# Minibinder mutations against 4a-hydroxytetrahydrobiopterin dehydratase

The target is 4a-hydroxytetrahydrobiopterin dehydratase from a Deltaproteobacteria bacterium.

Target sequence: MQKTSDIDAMTTLTVSRDGLTREELAHELQLLGKRWSVVSGELRLELLGTMAKTGMVAAFAGALAEEINHHPRILLEYAGLRLMVHTQDATTVTVMDLVYAARLEQWLRSNTWPEKR

Starting binder: SENTFSVEFRADGGGYPPFTVKSRKEYSPELGEEILVAELSNSKEKITYYFKKEGNKYKLLKTEEQ

Predicted complex (target, then binder):
Amino acid sequence: MQKTSDIDAMTTLTVSRDGLTREELAHELQLLGKRWSVVSGELRLELLGTMAKTGMVAAFAGALAEEINHHPRILLEYAGLRLMVHTQDATTVTVMDLVYAARLEQWLRSNTWPEKR
Amino acid sequence: SENTFSVEFRADGGGYPPFTVKSRKEYSPELGEEILVAELSNSKEKITYYFKKEGNKYKLLKTEEQ
């Protein structure tokens, strides 16, 4: 996979089940921002906020999952949201996971959610 | 179902029912354009979010609670 220049470019990648190398993942993760991390081969989003905001994020994330046909796990709590996306049978983050995360992050930024915690 | 998406909810002190997300696109006569509608619901509450697409971005138009 060719390294992208920003999250907008990331959303245009050809979706595939191809895994990222450690160097590719480190580069793209830096572009996604600090609210994203990799835990046990999954991309993880963590947001702190009220249910009014995190509920909206959960609703949009679900709609996005149906549009892309790639589904995260979402844990909604009173004070926050945790989202985990991975590709079944993959041992590392894939291009498909990255595209999902990029689309969600792009939306978060356009709705004035802070880029950093 | 495959057209519904479950969201786990965790609350201190007790179980709150998990949420389901349902979404659709619909035409808004008032705006003259298609909007995205996403519903977050469980047995106790329902919240519907209405989004307008502006280029490649979605802007919140309104929220309805039931």

All structures and outcomes here were computed rather than measured, so real binding may differ.

## Strand 1 and the surrounding sheet

The first variant was E8H, on binder strand 1. E8 made backbone hydrogen bonds with target I74 and L76 and rested against L75. The prediction flagged a possible loss of affinity, and the starting design remained the baseline. No reliable pose emerged. Backbone pairing needs no particular side chain, so perhaps the bulky ring fitted poorly beside the target's strand.

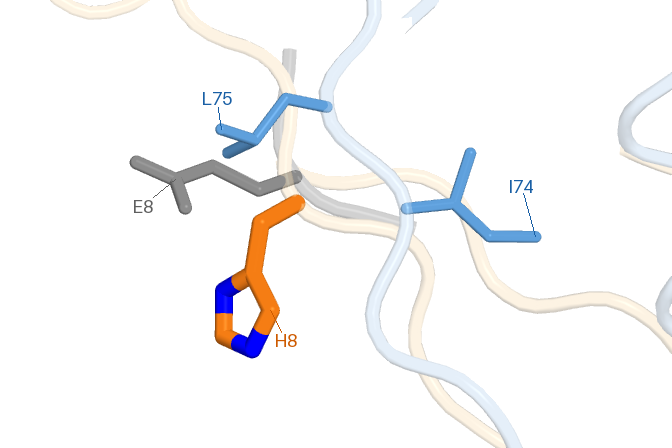
E8H near target I74 and L75, with the old side chain gray, the new one orange and target residues blue. In every panel, a dashed line is a polar contact in that particular model; the discussion ignores those that don't recur across predictions.

F5Q, on the same strand, replaced a ring that touched target G62, H71, P72 and I74. This variant performed far better in the model and became the baseline. Q5 kept the G62 and I74 contacts and hydrogen-bonded to the backbone of P72. That exposed backbone probably suits an amide, which can donate a hydrogen bond where phenylalanine cannot.

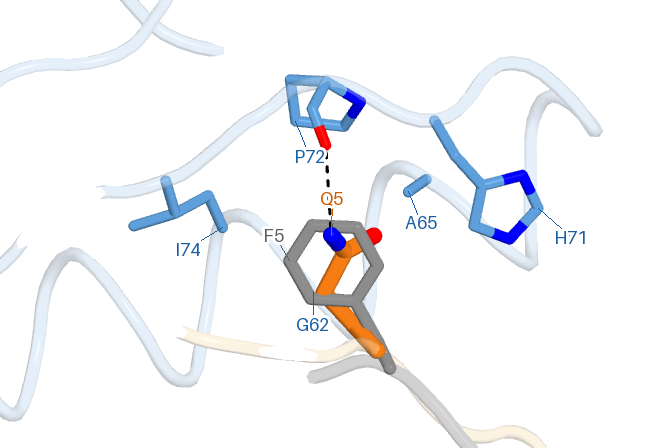
F5Q with target G62, A65, H71, P72 and I74.

T63S changed a strand 5 residue with no consistent target contact. Predicted affinity was similar, and T63 stayed. Serine made no steady contact either, so the missing methyl group presumably mattered little.

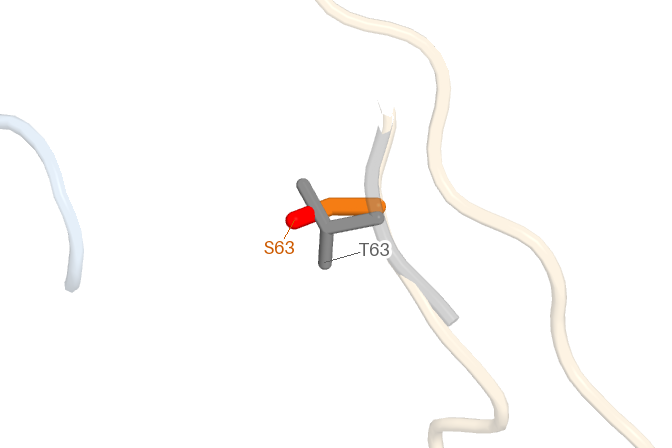
T63S, with no target residue close enough to draw.

F19I altered strand 2, where F19 lay against target M51 and L76. There was reason to expect much weaker binding, and the mutation was dropped. The model could not place the binder with confidence. Isoleucine is also hydrophobic, but its shorter, branched shape may not span those residues as a ring does.

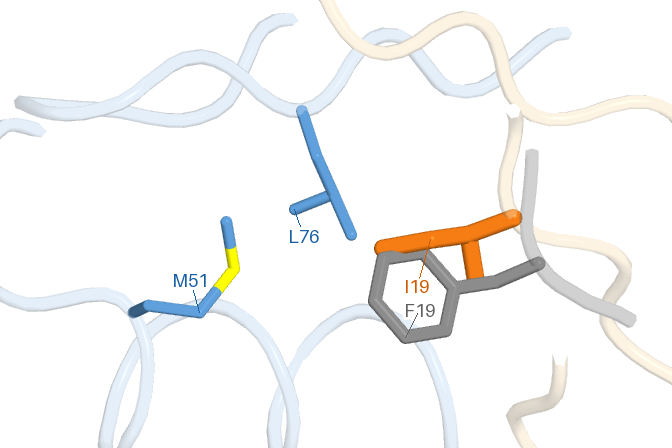
F19I with target M51 and L76.

K59R swapped a strand 5 lysine that only grazed target N111. The complex showed essentially unchanged predicted binding, so K59 stayed. Arginine grazed N111 too, suggesting a peripheral position. Elsewhere, binder Q5 and K57 picked up target P72 and S110 respectively, while binder N3 lost target E66.

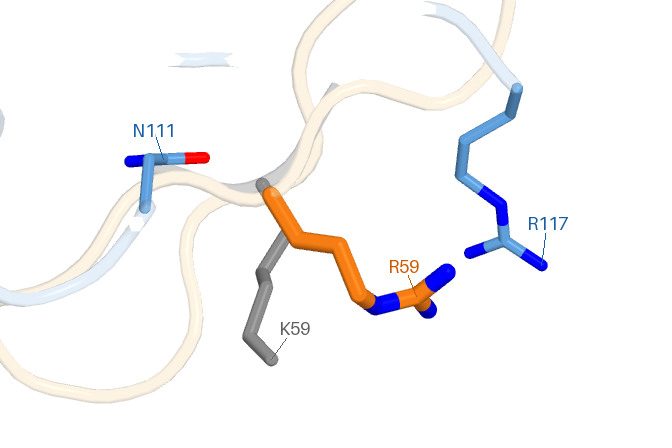
K59R with target N111 and R117.

R10K sat in the loop after strand 1. R10 touched target L75 and E77, paired with the L76 backbone and formed a salt bridge to E77, though it also lay near the positive R82. The variant was predicted to bind just like the baseline and was not kept. Lysine retained L75 and the backbone bond but left both charged neighbors, so losing an attraction may have been offset by losing a repulsion.

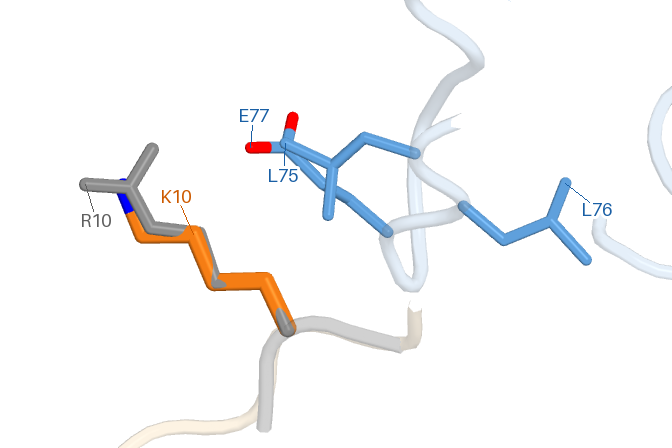
R10K with target L75, L76 and E77.

## The hydrophobic contact surface

Y49Q changed strand 4, where Y49 covered G55, M56 and A59 on a target helix and hydrogen-bonded to the M56 backbone. The model flagged a large affinity loss, and Y49 stayed. Glutamine touched only M56, and other contacts shifted, including a new salt bridge from binder K25 to target E67. Glycine and alanine leave a shallow patch on a helix, which a broad ring probably covers better than a slim polar chain.

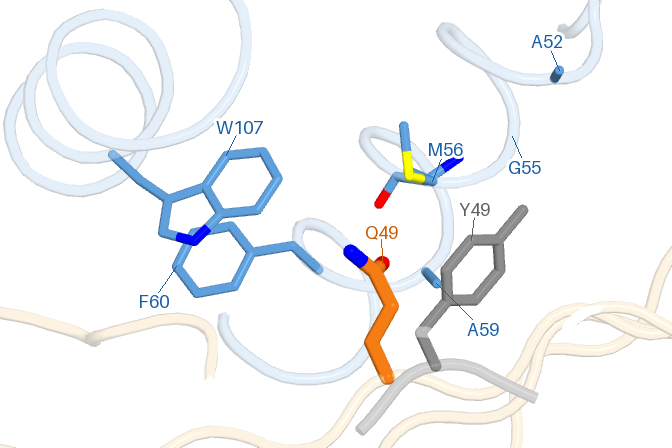
Y49Q with target A52, G55, M56, A59, F60 and W107.

F9E replaced a strand 1 ring that contacted target L76, E77 and Y78. It performed far worse than the baseline in the prediction and was discarded. There was no dependable pose to inspect, but trading nonpolar surface for a negative charge near L76 and the acidic E77 is plausibly costly.

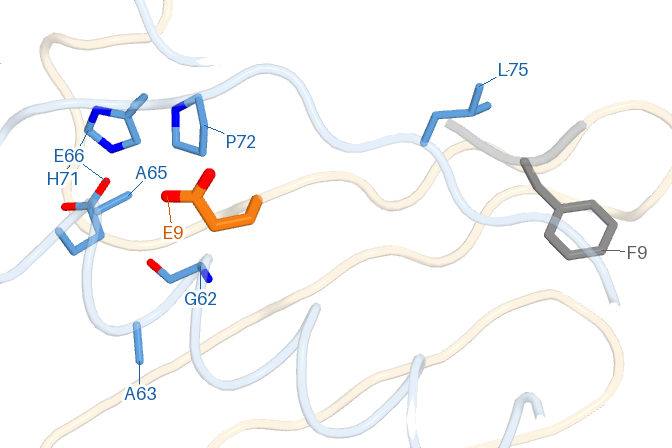
F9E laid onto the earlier design's pose, with target G62, A63, A65, E66, H71, P72 and L75.

F51Y added a hydroxyl to a strand 4 ring nestled against target M56, F60 and W107. Computed affinity was much lower, so F51 stayed. Tyrosine kept both aromatic neighbors but lost M56. The hydroxyl gained no hydrogen bond to the target and may have pushed the ring out of position in this greasy site.

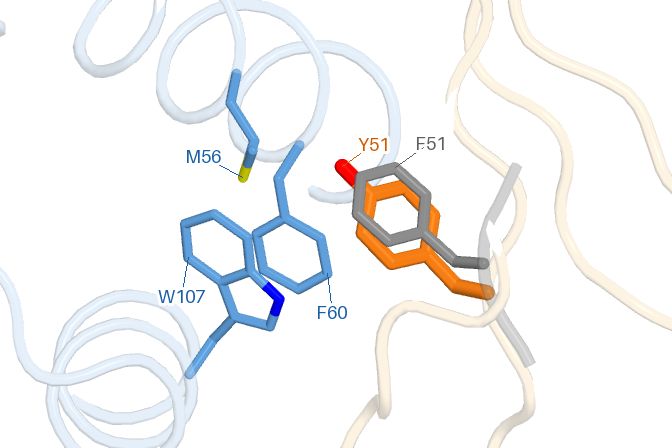
F51Y with target M56, F60 and W107.

L60F enlarged a strand 5 residue that touched only target M56. Binding was expected to be stronger, and this became the baseline, now carrying F5Q/L60F. Binder F60 kept M56, reached target P114 and made a backbone hydrogen bond with N111, while binder D12 gained target Y78. The larger ring likely bridges the helix and the neighboring loop better than leucine.

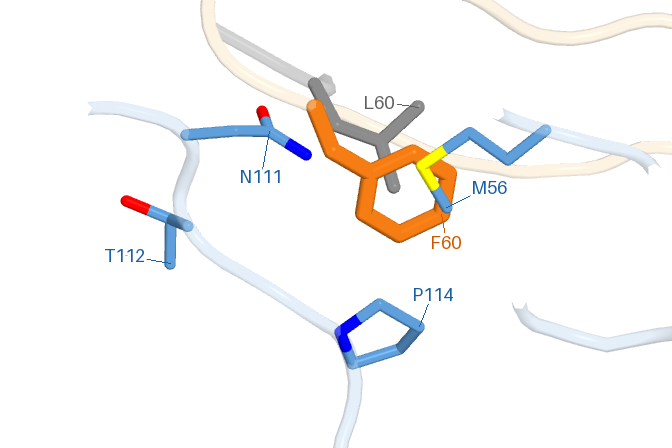
L60F with target M56, N111, T112 and P114.

## Strand pairing and flanking contacts

E8D shortened the side chain beside target L75, where the binder's backbone paired with I74 and L76. Modelled binding was about unchanged, and E8 stayed. Aspartate lost L75 but preserved the pairing. Together with E8H, this suggests that the L75 contact is dispensable, although the position does not accept every side chain.

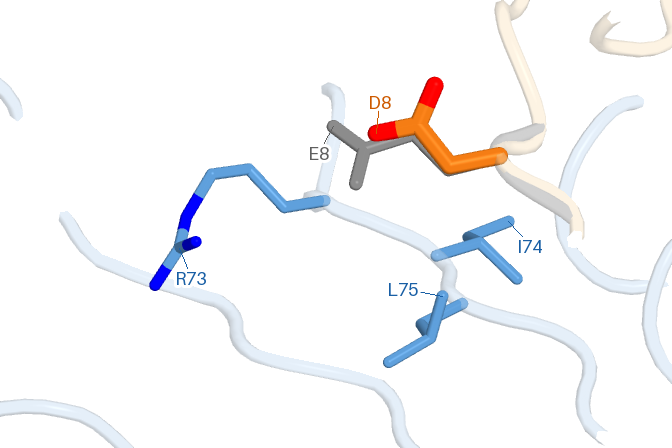
E8D with target R73, I74 and L75.

F19N put a small polar residue in place of the ring against target M51 and L76. It was predicted to bind far more loosely and was not kept. Again, no trustworthy pose resulted. Since isoleucine also fared badly, the site probably needs phenylalanine's size and shape as well as its hydrophobicity.

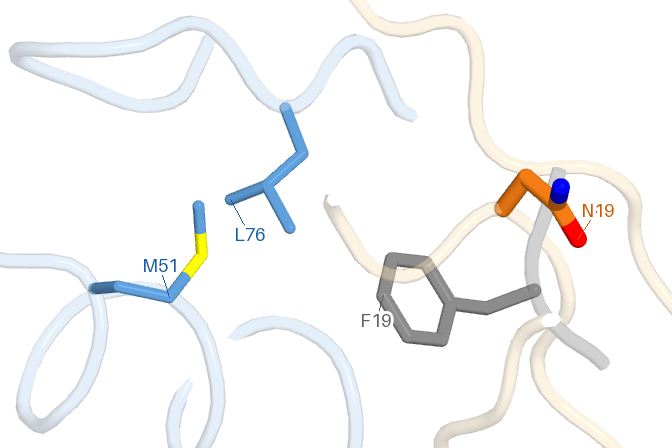
F19N with target M51 and L76.

Q5N removed a methylene from the glutamine that, in this baseline, touched target G62, H71, P72 and I74 and bonded to the P72 backbone. The prediction flagged a large drop in affinity, so Q5 stayed. Asparagine kept only G62, and binder R10 lost its salt bridge to target E77. The amide apparently needs glutamine's length to reach its partner.

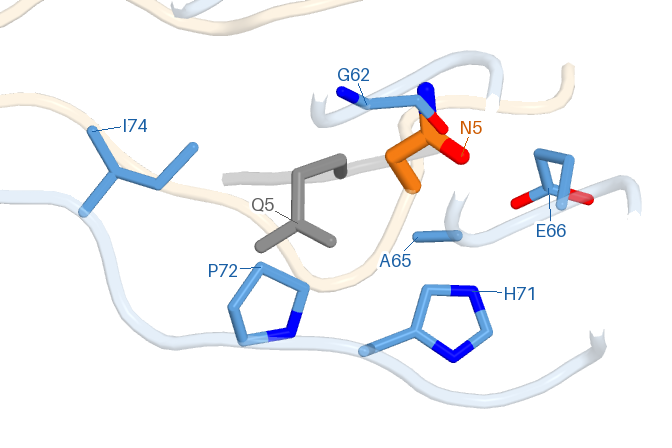
Q5N with target G62, A65, E66, H71, P72 and I74.

F60Y added a hydroxyl to the binder ring that contacted target M56 and P114, at the position with the backbone bond to N111. Its predicted performance was on par with the baseline, which kept phenylalanine. Those contacts all survived, though binder D12 lost target Y78. Unlike binder position 51, this site seems to have room for a hydroxyl.

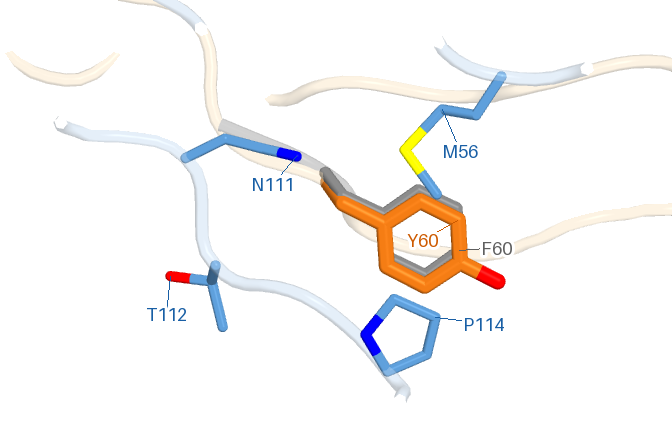
Binder F60Y with target M56, N111, T112 and P114.

R10K was then tried on the F5Q/L60F baseline, where R10 still touched target L75, paired with L76, formed the E77 salt bridge and lay near R82. Predicted affinity was again similar, and R10 stayed. Lysine kept the backbone bond and this time leaned on E77 instead of L75, without a salt bridge. The backbone bond thus looks more important than the charge pair.

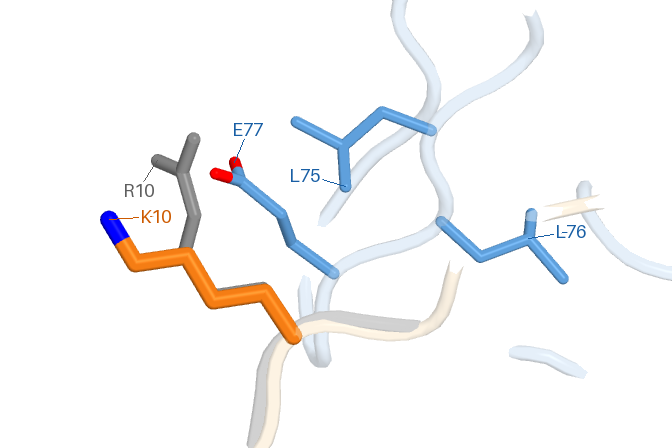
R10K on the updated baseline, with target L75, L76 and E77.

## Strand 3 against the target helix

L36R introduced a charge where leucine sat against target F60 and A63. There was reason to expect far weaker binding, and L36 stayed. Arginine formed a salt bridge with target E67 but gave up both nonpolar contacts, which the charge pair apparently could not replace.

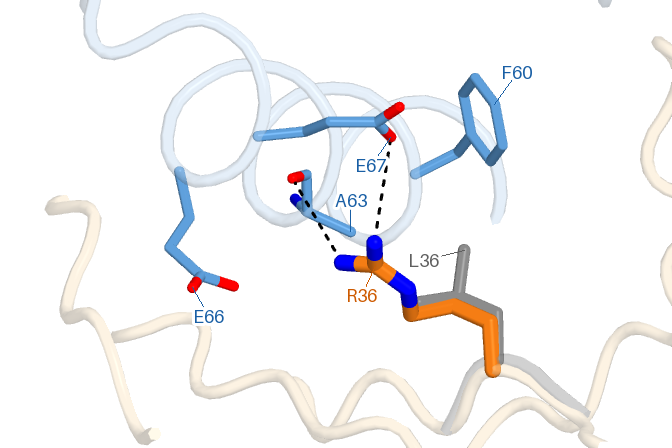
L36R with target F60, A63, E66 and E67.

L36P replaced the same leucine next to target F60 and A63. The complex showed severely impaired predicted binding, and the baseline stood. The pose was too uncertain to interpret. Proline lacks leucine's reach and has no backbone NH, so it may have both lost the contacts and disrupted strand 3.

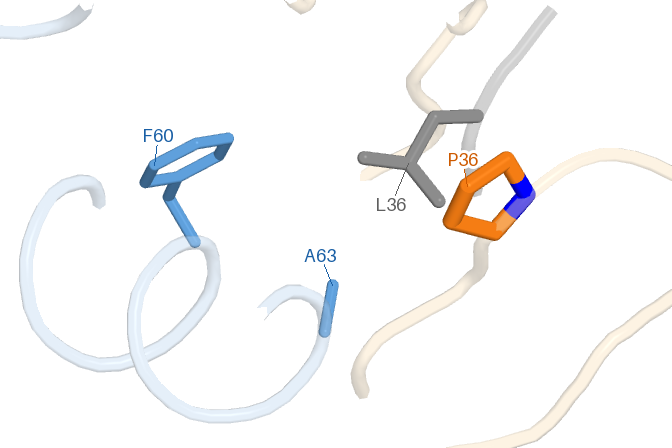
L36P with target F60 and A63.

## What this target wants

The best design was F5Q/L60F, with a confidently modelled interface and far better predicted binding than the start.

Final binder: SENTQSVEFRADGGGYPPFTVKSRKEYSPELGEEILVAELSNSKEKITYYFKKEGNKYKFLKTEEQ

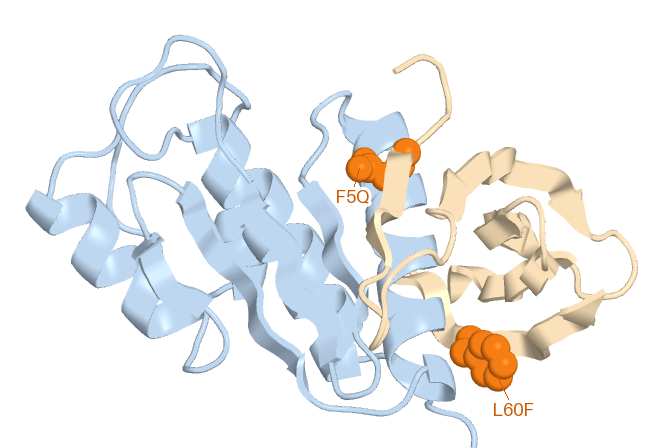
The final complex, with the target pale blue, the binder pale orange and side chains that differ from the start as orange spheres.

The predictions favor a binder that pairs its backbone with target I74 and L76 through positions 8 and 10, and lays nonpolar side chains over the adjacent helix. On the binder, that means keeping F9 by target L76, F19 against M51 and L76, L36 against F60 and A63, Y49 over G55, M56 and A59, and F51 among M56, F60 and W107.

They also favor glutamine at binder position 5, long enough to bond to the target's P72 backbone, and phenylalanine or tyrosine at 60 to reach target P114. Conservative swaps at binder positions 8, 10, 59 and 63 look neutral.

The changes predicted to hurt, and so to avoid, are histidine at 8, asparagine at 5, a smaller residue at 19, a hydroxyl at 51, proline at 36, and polar or charged replacements at 9, 36 and 49, even where a new salt bridge forms.